# A nanobody against a PIN domain-containing protein

The target, a PIN domain-containing protein from Ignavibacteriota: MNQKTIPRFLIETDVLADHLITDSKTESYLIKLMKSGICFTSVLNASELFLLTDSQLELQRVNDVLYSIKVLGIHARYSLSVPKYKNRFNNLRDTLFYILADLNKLTIVSLKPDRFNNINVNSYHPEFIISQVF

The starting binder, a nanobody of 119 residues: QVQLVESGGGLVQAGGSLRLSCGASGTISSIFWVGWYRQASGKQRELVASITSNGRLKYADSVKGRFTISRDNAKNTVYLQMNSLKPEDTAVYYCKALRLGESRAASYWGQGTQVTVSS

In silico complex, binder last:
Amino acid sequence: MNQKTIPRFLIETDVLADHLITDSKTESYLIKLMKSGICFTSVLNASELFLLTDSQLELQRVNDVLYSIKVLGIHARYSLSVPKYKNRFNNLRDTLFYILADLNKLTIVSLKPDRFNNINVNSYHPEFIISQVF
Amino acid sequence: QVQLVESGGGLVQAGGSLRLSCGASGTISSIFWVGWYRQASGKQRELVASITSNGRLKYADSVKGRFTISRDNAKNTVYLQMNSLKPEDTAVYYCKALRLGESRAASYWGQGTQVTVSS
């Protein structure tokens, strides 16, 4: 099914981390997604990537990937939406990530998409999206 | 707090074999990636082999065909089988794990195990 508008993706940290560990000879999921639509992530995800690094080379690689996509802040008003999702997620981090996707009308892309399975926001594995690219 | 523990290092003659193990103290879920690094005296730490949670493997060119990384998910243990060892394989070998999930992102390093290959 083709859409006439450019898809807008909110990329989960697992897809970003997969890109960082993908062999340079192989096109990662992230690269393929960037060909399919506009890729966003958030300051939550950027922070998680930096927590994985322990060398200057790794820091530079994280900076490079974040520079290639759009990194969104967490707006103060997002806290107002938290009660709507009380008890829907196991932790506040996933709640805020989901709210960011919902309020910005973004499609979540994750290697484990089912934890965001909800009627307001689509959540897909990269392979599903890539298989739809035509 | 989580610790990785390497074992299986030692002294071996050139041409010999060793099997390194990387186990976790305590229970670790959500391990995304495990890599073996080595650091020879006076050199930078280099990635030797890695395995992802879905089984994708990577090897440094210097060890392809000689080293094999594998994992036992039931034991939360990753192995590095090192065959046809050469004196230039002498190094401290470290395992590194990346955890991603449950609102936690962290890297963990083991303390290392010495491998010495005599000519």
């Amino acid at each position: 099914m083709n859409q006439k508008t450019i898809p807008r993706f909110l990329i989960e940290t697992d897809v970003l981390a997969d890109h960082l560990i993908t062999d340079s000879k192989t096109e990662s999921y992230l690269i393929k997604l960037m060909k399919s639509g506009i890729c966003f992530t958030s300051v939550l995800n950027a922070s998680e990537l930096f927590l994985l690094t322990d060398s200057q080379l790794e820091l530079q690689r994280v900076n490079d990937v974040l520079y290639s996509i759009k990194v969104l802040g967490i707006h103060a008003r997002y806290s107002l939406s938290v009660p709507k999702y009380k008890n829907r997620f196991n932790n506040l981090r996933d709640t805020l990530f989901y709210i960011l996707a919902d309020l910005n009308k973004l499609t979540i892309v994750s290697l484990k998409p089912d934890r965001f399975n909800n009627i307001n926001v689509n959540s897909y594995h990269p392979e599903f999206i890539i298989s739809q690219v035509f | 707090q989580v610790q990785l523990v390497e074992s299986g290092g030692g002294l071996v003659q050139a041409g010999g074999s060793l099997r390194l193990s990387c186990g976790a103290s305590g229970t670790i879920s959500s391990i995304f990636w495990v890599g073996w690094y080595r650091q020879a005296s006076g050199k930078q730490r280099e990635l030797v082999a890695s395995i992802t949670s879905n089984g994708r493997l990577k090897y440094a060119d210097s060890v392809k065909g000689r080293f094999t990384i594998s994992r036992d998910n039931a034991k939360n243990t990753v192995y590095l089988q090192m065959n046809s060892l050469k004196p230039e394989d002498t190094a401290v070998y470290y395992c590194k794990a990346l955890r991603l999930g449950e609102s936690r992102a962290a890297s963990y390093w083991g303390q290392g195990t010495q491998v010495t290959v005599s000519s």

The site is largely helical and mixes acidic residues (D14, D18, D23, E48, D54, E58, D94) with nonpolar ones (A17, I21, L51, L52, L111). The nanobody meets it with all three CDRs and framework residue W109. Numbering runs sequentially along each chain, following no antibody scheme.

All structures and outcomes here are computed, and none has been confirmed by experiment. Each design makes substitutions in the baseline, the best binder so far.

## L98->F, L100->T and S103->I

In the binder's CDR3, L98 packs against target L52, L100 lies on T13 and D14, and S103 hydrogen-bonds to N91. Replacing all three seems, in the model, to hurt binding badly. No reliable pose emerges, and the loss cannot be assigned to any one substitution. The starting binder remains the baseline.

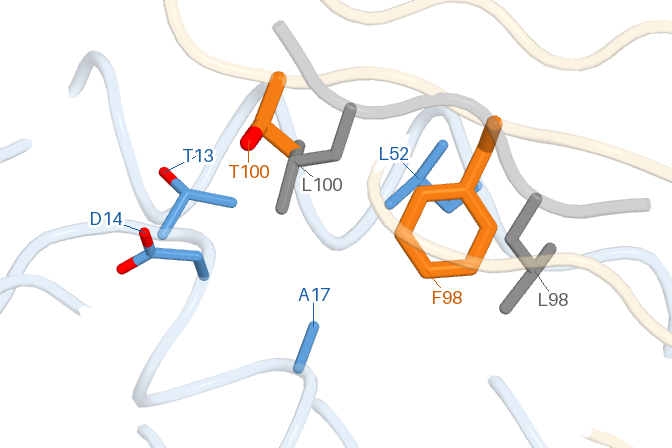
L100->T and L98->F near target T13, D14, A17 and L52, with old side chains gray, new ones orange and target residues blue. Here and below, any dashes link polar atoms that lie close in one sampled model; some don't hold up in repeat predictions, and the text doesn't count them.

## A105->T

A105 of CDR3 rests against target E48, L51 and L52. Were the binder to take threonine here, the predicted result would be a loss of binding. T105 keeps E48 and L52 but loses L51, and a new backbone hydrogen bond between binder E102 and target N91 does not compensate. A branched, partly polar side chain probably fits this spot less well than a methyl group, and alanine stays.

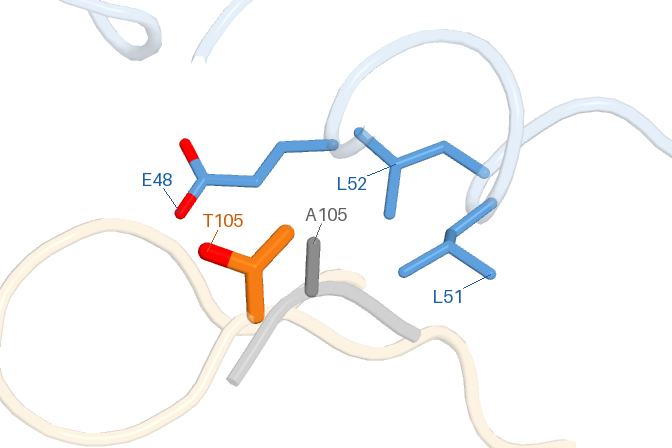
A105->T beside target E48, L51 and L52.

## K96->Q

K96 of CDR3 forms salt bridges with target D54 and E58. Relative to the baseline, glutamine makes the nanobody a far poorer predicted binder, with no dependable pose. Glutamine can donate hydrogen bonds but has no charge, which suggests that these carboxylates need a positive partner. Lysine is retained.

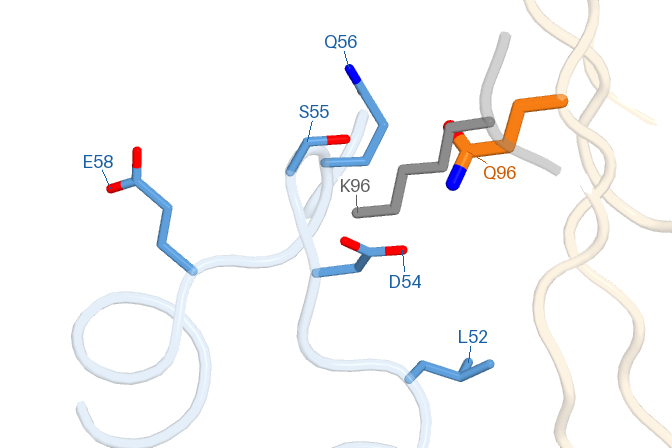
K96->Q with target L52, D54, S55, Q56 and E58.

## N54->D

The binder's N54, in CDR2, has no steady contact with the target. For this binder, aspartate is predicted to help binding. It makes no steady contact either, so the contacts do not explain the gain. This design becomes the baseline.

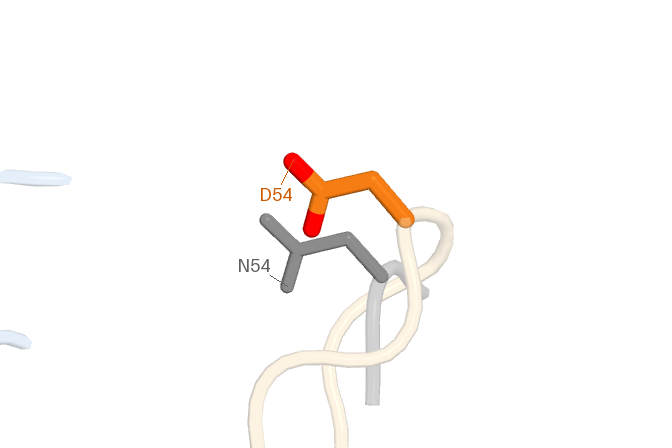
Binder N54->D, with no target residue near enough to be drawn.

## K58->R, R99->L and G101->T

K58 of CDR2 packs against target D23. In CDR3, R99 grazes target L52 and G101 has no lasting contact. Together the substitutions give a computed gain in affinity, and all are carried forward.

R58 still packs on D23, adding a salt bridge to it and a hydrogen bond to the backbone of target I21. L99 and T101 stay as peripheral as their predecessors, while binder F32 loses touch with I21. Arginine's broad guanidinium group, able to serve a carboxylate and a backbone carbonyl at once, is a plausible cause, though it is not tested alone.

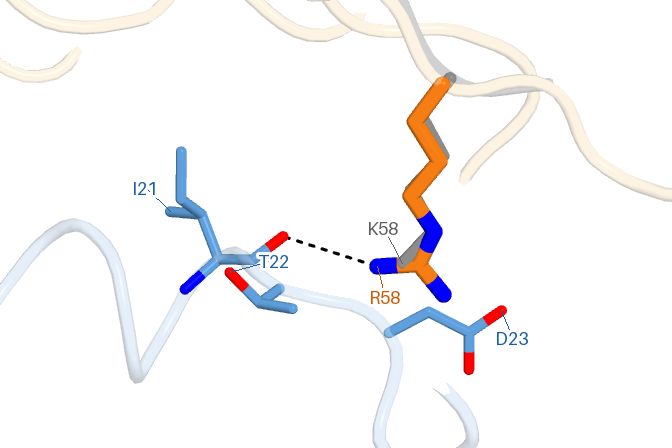
K58->R beside target I21, T22 and D23.

## R58->Y, K96->A and L100->H

Binder R58 holds target D23 and the I21 backbone, K96 pairs with D54 and E58, and L100 covers T13 and D14. The combined change seems to hurt predicted binding severely. The model finds no trustworthy pose. Removing two positive charges that face carboxylates is a likely cause, but histidine may also contribute. The baseline stands.

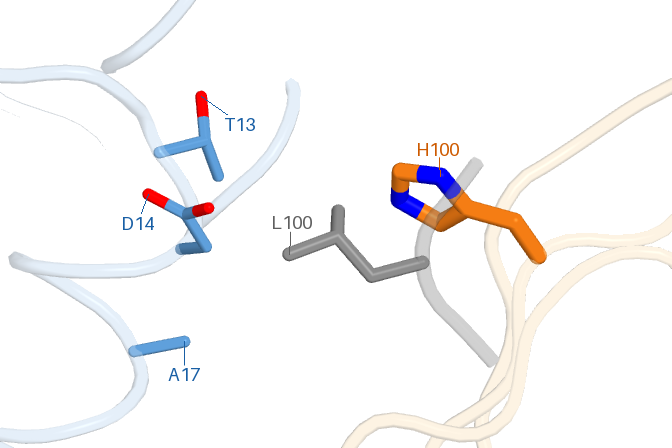
L100->H near target T13, D14 and A17, with the variant laid onto the earlier design's pose.

## L100->F

Here the only substitution is at binder L100, which lies on target T13 and D14. Phenylalanine seems, by prediction, to do great harm to binding.

Yet F100 keeps both contacts and reaches A17 and L52, while binder E102 gains hydrogen bonds to target N90 and N91. The contacts alone do not account for the loss; perhaps the rigid ring fits only by displacing CDR3. Touching more of the target need not mean fitting it better, and leucine stays.

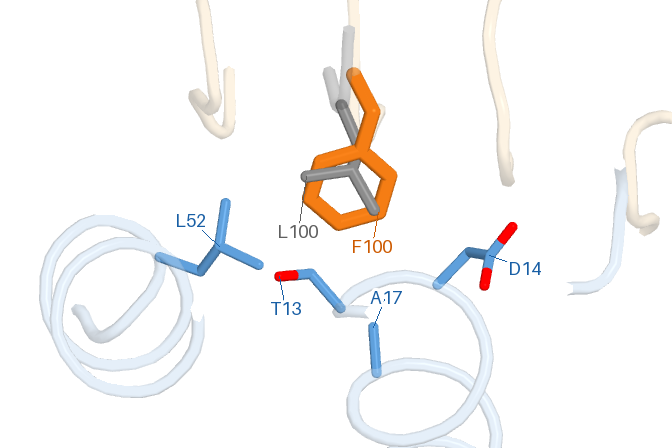
L100->F among target T13, D14, A17 and L52.

## F32->T and R56->H

F32 of CDR1 packs against target D14, A17, D18 and L111, and R56 of CDR2 forms a salt bridge with D18. Were the binder to take both substitutions, the expected result would be a large loss of binding.

T32 only brushes D14, and H56 gives up D18 to pack and hydrogen-bond with target H125. Both the lost aromatic surface and the lost ion pair probably matter, in unknown proportion. Neither substitution is kept.

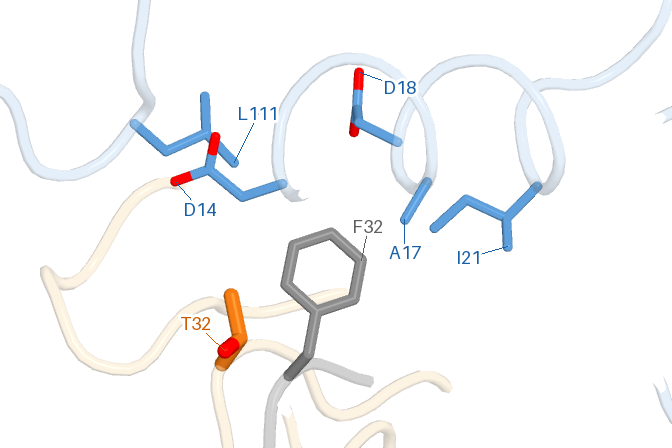
F32->T with target D14, A17, D18, I21 and L111.

## L98->I, L99->F, L100->G and E102->P

In this stretch of CDR3, L98 now skims target I21 and L52, L99 skims L52, L100 packs on T13 and D14, and E102 lies against D94 and R115. Relative to the baseline, the variant is modelled as a much poorer binder and is set aside. It has no credible pose. Glycine removes a packing side chain and proline restricts the backbone, so either could disturb the loop.

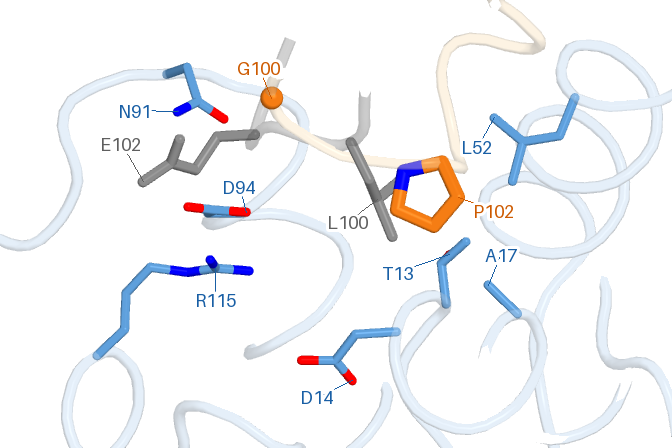
E102->P and L100->G near target T13, D14, D94 and R115, with the variant laid onto the earlier design's pose.

## R58->K, K96->S and L98->A

Binder R58 engages target D23 and the I21 backbone, K96 bridges D54 and E58, and L98 lightly touches I21 and L52. For this binder, the set is predicted to hinder binding greatly, leaving the pose uncertain. Earlier baselines hold a pose with lysine at 58, so suspicion falls more on the lost charge at 96, possibly compounded by the smaller residue at 98. The baseline is unchanged.

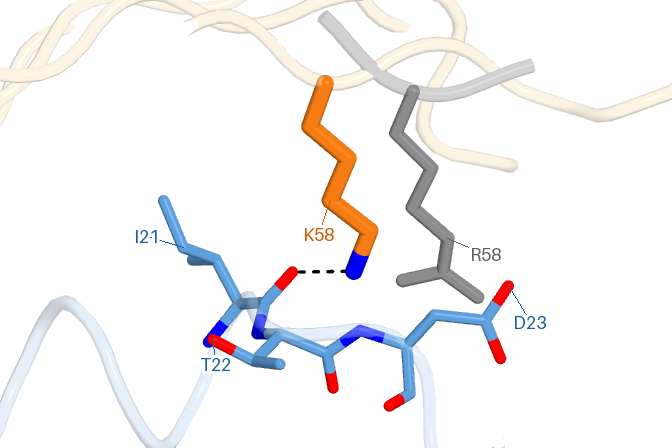
R58->K beside target I21, T22 and D23.

## R56->Y, K96->Y, L98->A and A106->I

Binder R56 pairs with target D18, and K96 with D54 and E58. L98 sits loosely by I21 and L52, and A106 by L51 and L52. This variant shows a steep loss in computed affinity and is dropped. No convincing pose is found. Tyrosine can replace neither ion pair, a likely explanation, although the other two substitutions cannot be cleared.

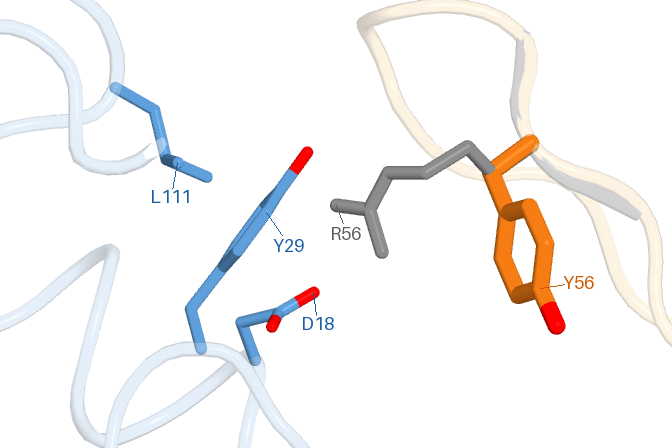
R56->Y near target D18, Y29 and L111, with the variant laid onto the earlier design's pose.

## W33->L

W33 of CDR1 packs against target I21. The change to leucine seems to hurt a great deal in the prediction. L33 still packs on I21, so no vanished contact explains it. The broad indole ring may cover I21 more fully or brace the neighboring binder loops, and tryptophan is retained.

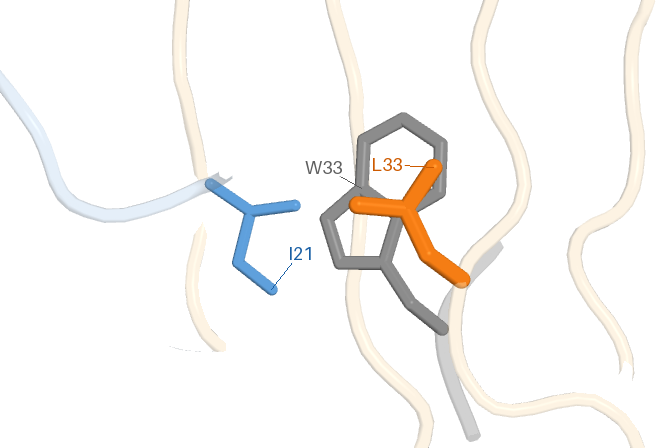
W33->L against target I21.

## L100->F and E102->Y

Binder L100 rests on target T13 and D14, and E102 on D94 and R115. The pair of substitutions seems to hurt modelled binding heavily and is not adopted.

F100 again extends to A17 and L52, while Y102 leaves its predecessor's partners for N91. Binder F32 regains target I21, and R56 touches Y29. Since L100->F alone brings a large predicted loss, this shows only that tyrosine does not rescue it.

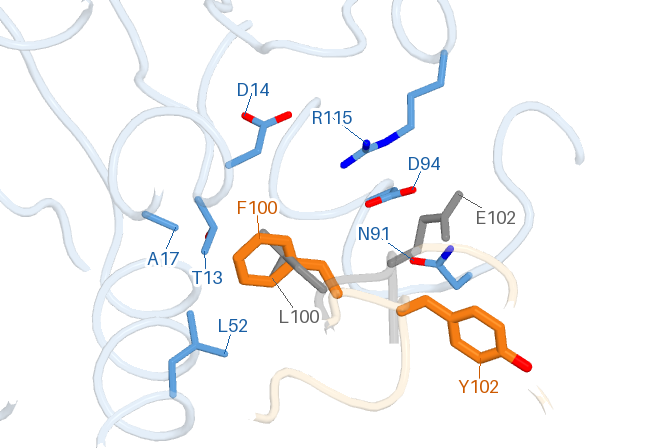
L100->F and E102->Y with target T13, D14, A17, L52, N91, D94 and R115.

## I31->L, S53->N, E102->S and A106->G

I31 of CDR1 and S53 of CDR2 make no steady contact. In CDR3, E102 lies against target D94 and R115, and A106 grazes L51 and L52. Were the binder to take all four substitutions, the predicted result would be improved binding. They enter the baseline together.

S102 hydrogen-bonds to D94, replacing an acid beside an acid with a small neutral donor. That may be the source of the gain, but it is not isolated. L31 remains out of contact, N53 just reaches target K112, and G106 still grazes L51 and L52. Binder A105 shifts its packing from L52 to L51.

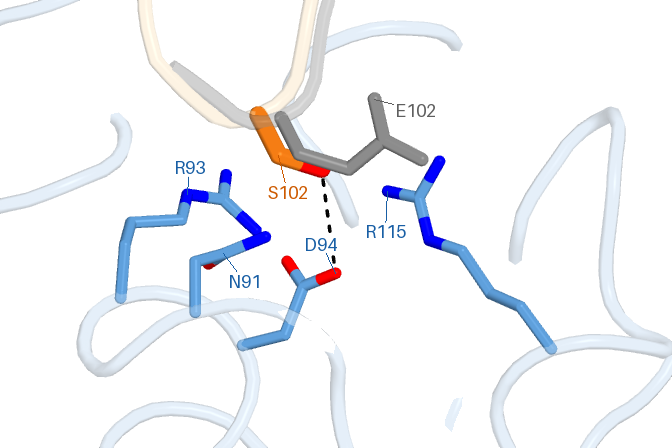
E102->S with target N91, R93, D94 and R115.

## K96->R and L99->I

Binder K96 forms its salt bridges with target D54 and E58, while L99 is at the fringe of L52. Relative to the baseline, these substitutions make a better predicted binder, and both are kept.

R96 preserves the salt bridges and adds a hydrogen bond to the backbone of target L52, whereas I99 remains marginal. Arginine is the likelier contributor, supplying the charge that glutamine lacks along with extra donors, though isoleucine may share the credit.

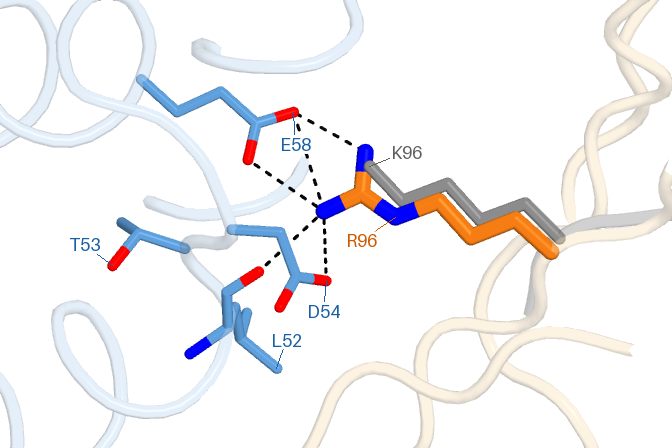
K96->R with target L52, T53, D54 and E58.

## R56->N and R58->I

In CDR2, R56 pairs with target D18, and R58 packs and pairs with D23. For this binder, replacing both is predicted to hinder binding sharply. N56 has no steady partner, I58 only grazes T22 and D23, and the pose shifts. The two ion pairs probably help hold this side of the nanobody in place, so both arginines stay.

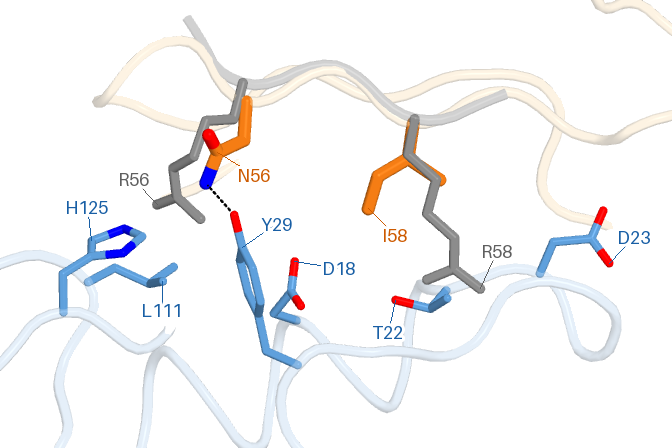
R58->I and R56->N near target D18, T22 and D23, with the old binder laid onto the new pose.

## The best design

The best sequence overall: QVQLVESGGGLVQAGGSLRLSCGASGTISSLFWVGWYRQASGKQRELVASITNDGRLRYADSVKGRFTISRDNAKNTVYLQMNSLKPEDTAVYYCRALILTSSRAGSYWGQGTQVTVSS

It carries I31->L, S53->N, N54->D, K58->R, K96->R, R99->I, G101->T, E102->S and A106->G. Its modelled interface is confident, and it is predicted to bind far better than the starting nanobody.

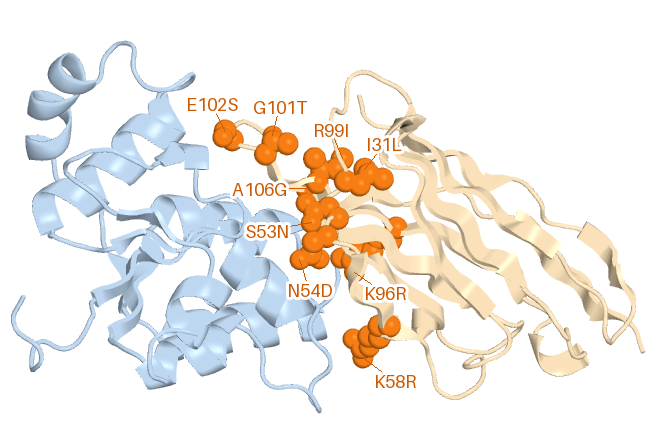
The final complex, target pale blue and binder pale orange, with side chains that differ from the start as orange spheres.

## What this target wants from a binder

The predictions favor positive charges facing the target's carboxylates: binder R56 at D18, R58 at D23, and R96 at D54 and E58. The evidence for charge is cleanest at 96, where glutamine alone is very costly. Arginine replaces lysine at 58 and 96 in improved designs, always alongside other substitutions.

They also favor nonpolar side chains of particular sizes: aromatic F32 over target D14, A17, D18 and L111, large W33 on I21, flexible L100 on T13 and D14, and small A105 against E48 and L51. Neutral hydrogen-bonding groups complete the interface, with binder S102 at target D94, and S107 and W109 at D54, although the last two are never varied. Aspartate is favored at binder position 54 without any steady contact.

The substitutions to avoid, by these predictions, are those that remove the positive charges, shrink W33 to leucine, or enlarge L100 to phenylalanine or A105 to threonine, even when new contacts appear in return.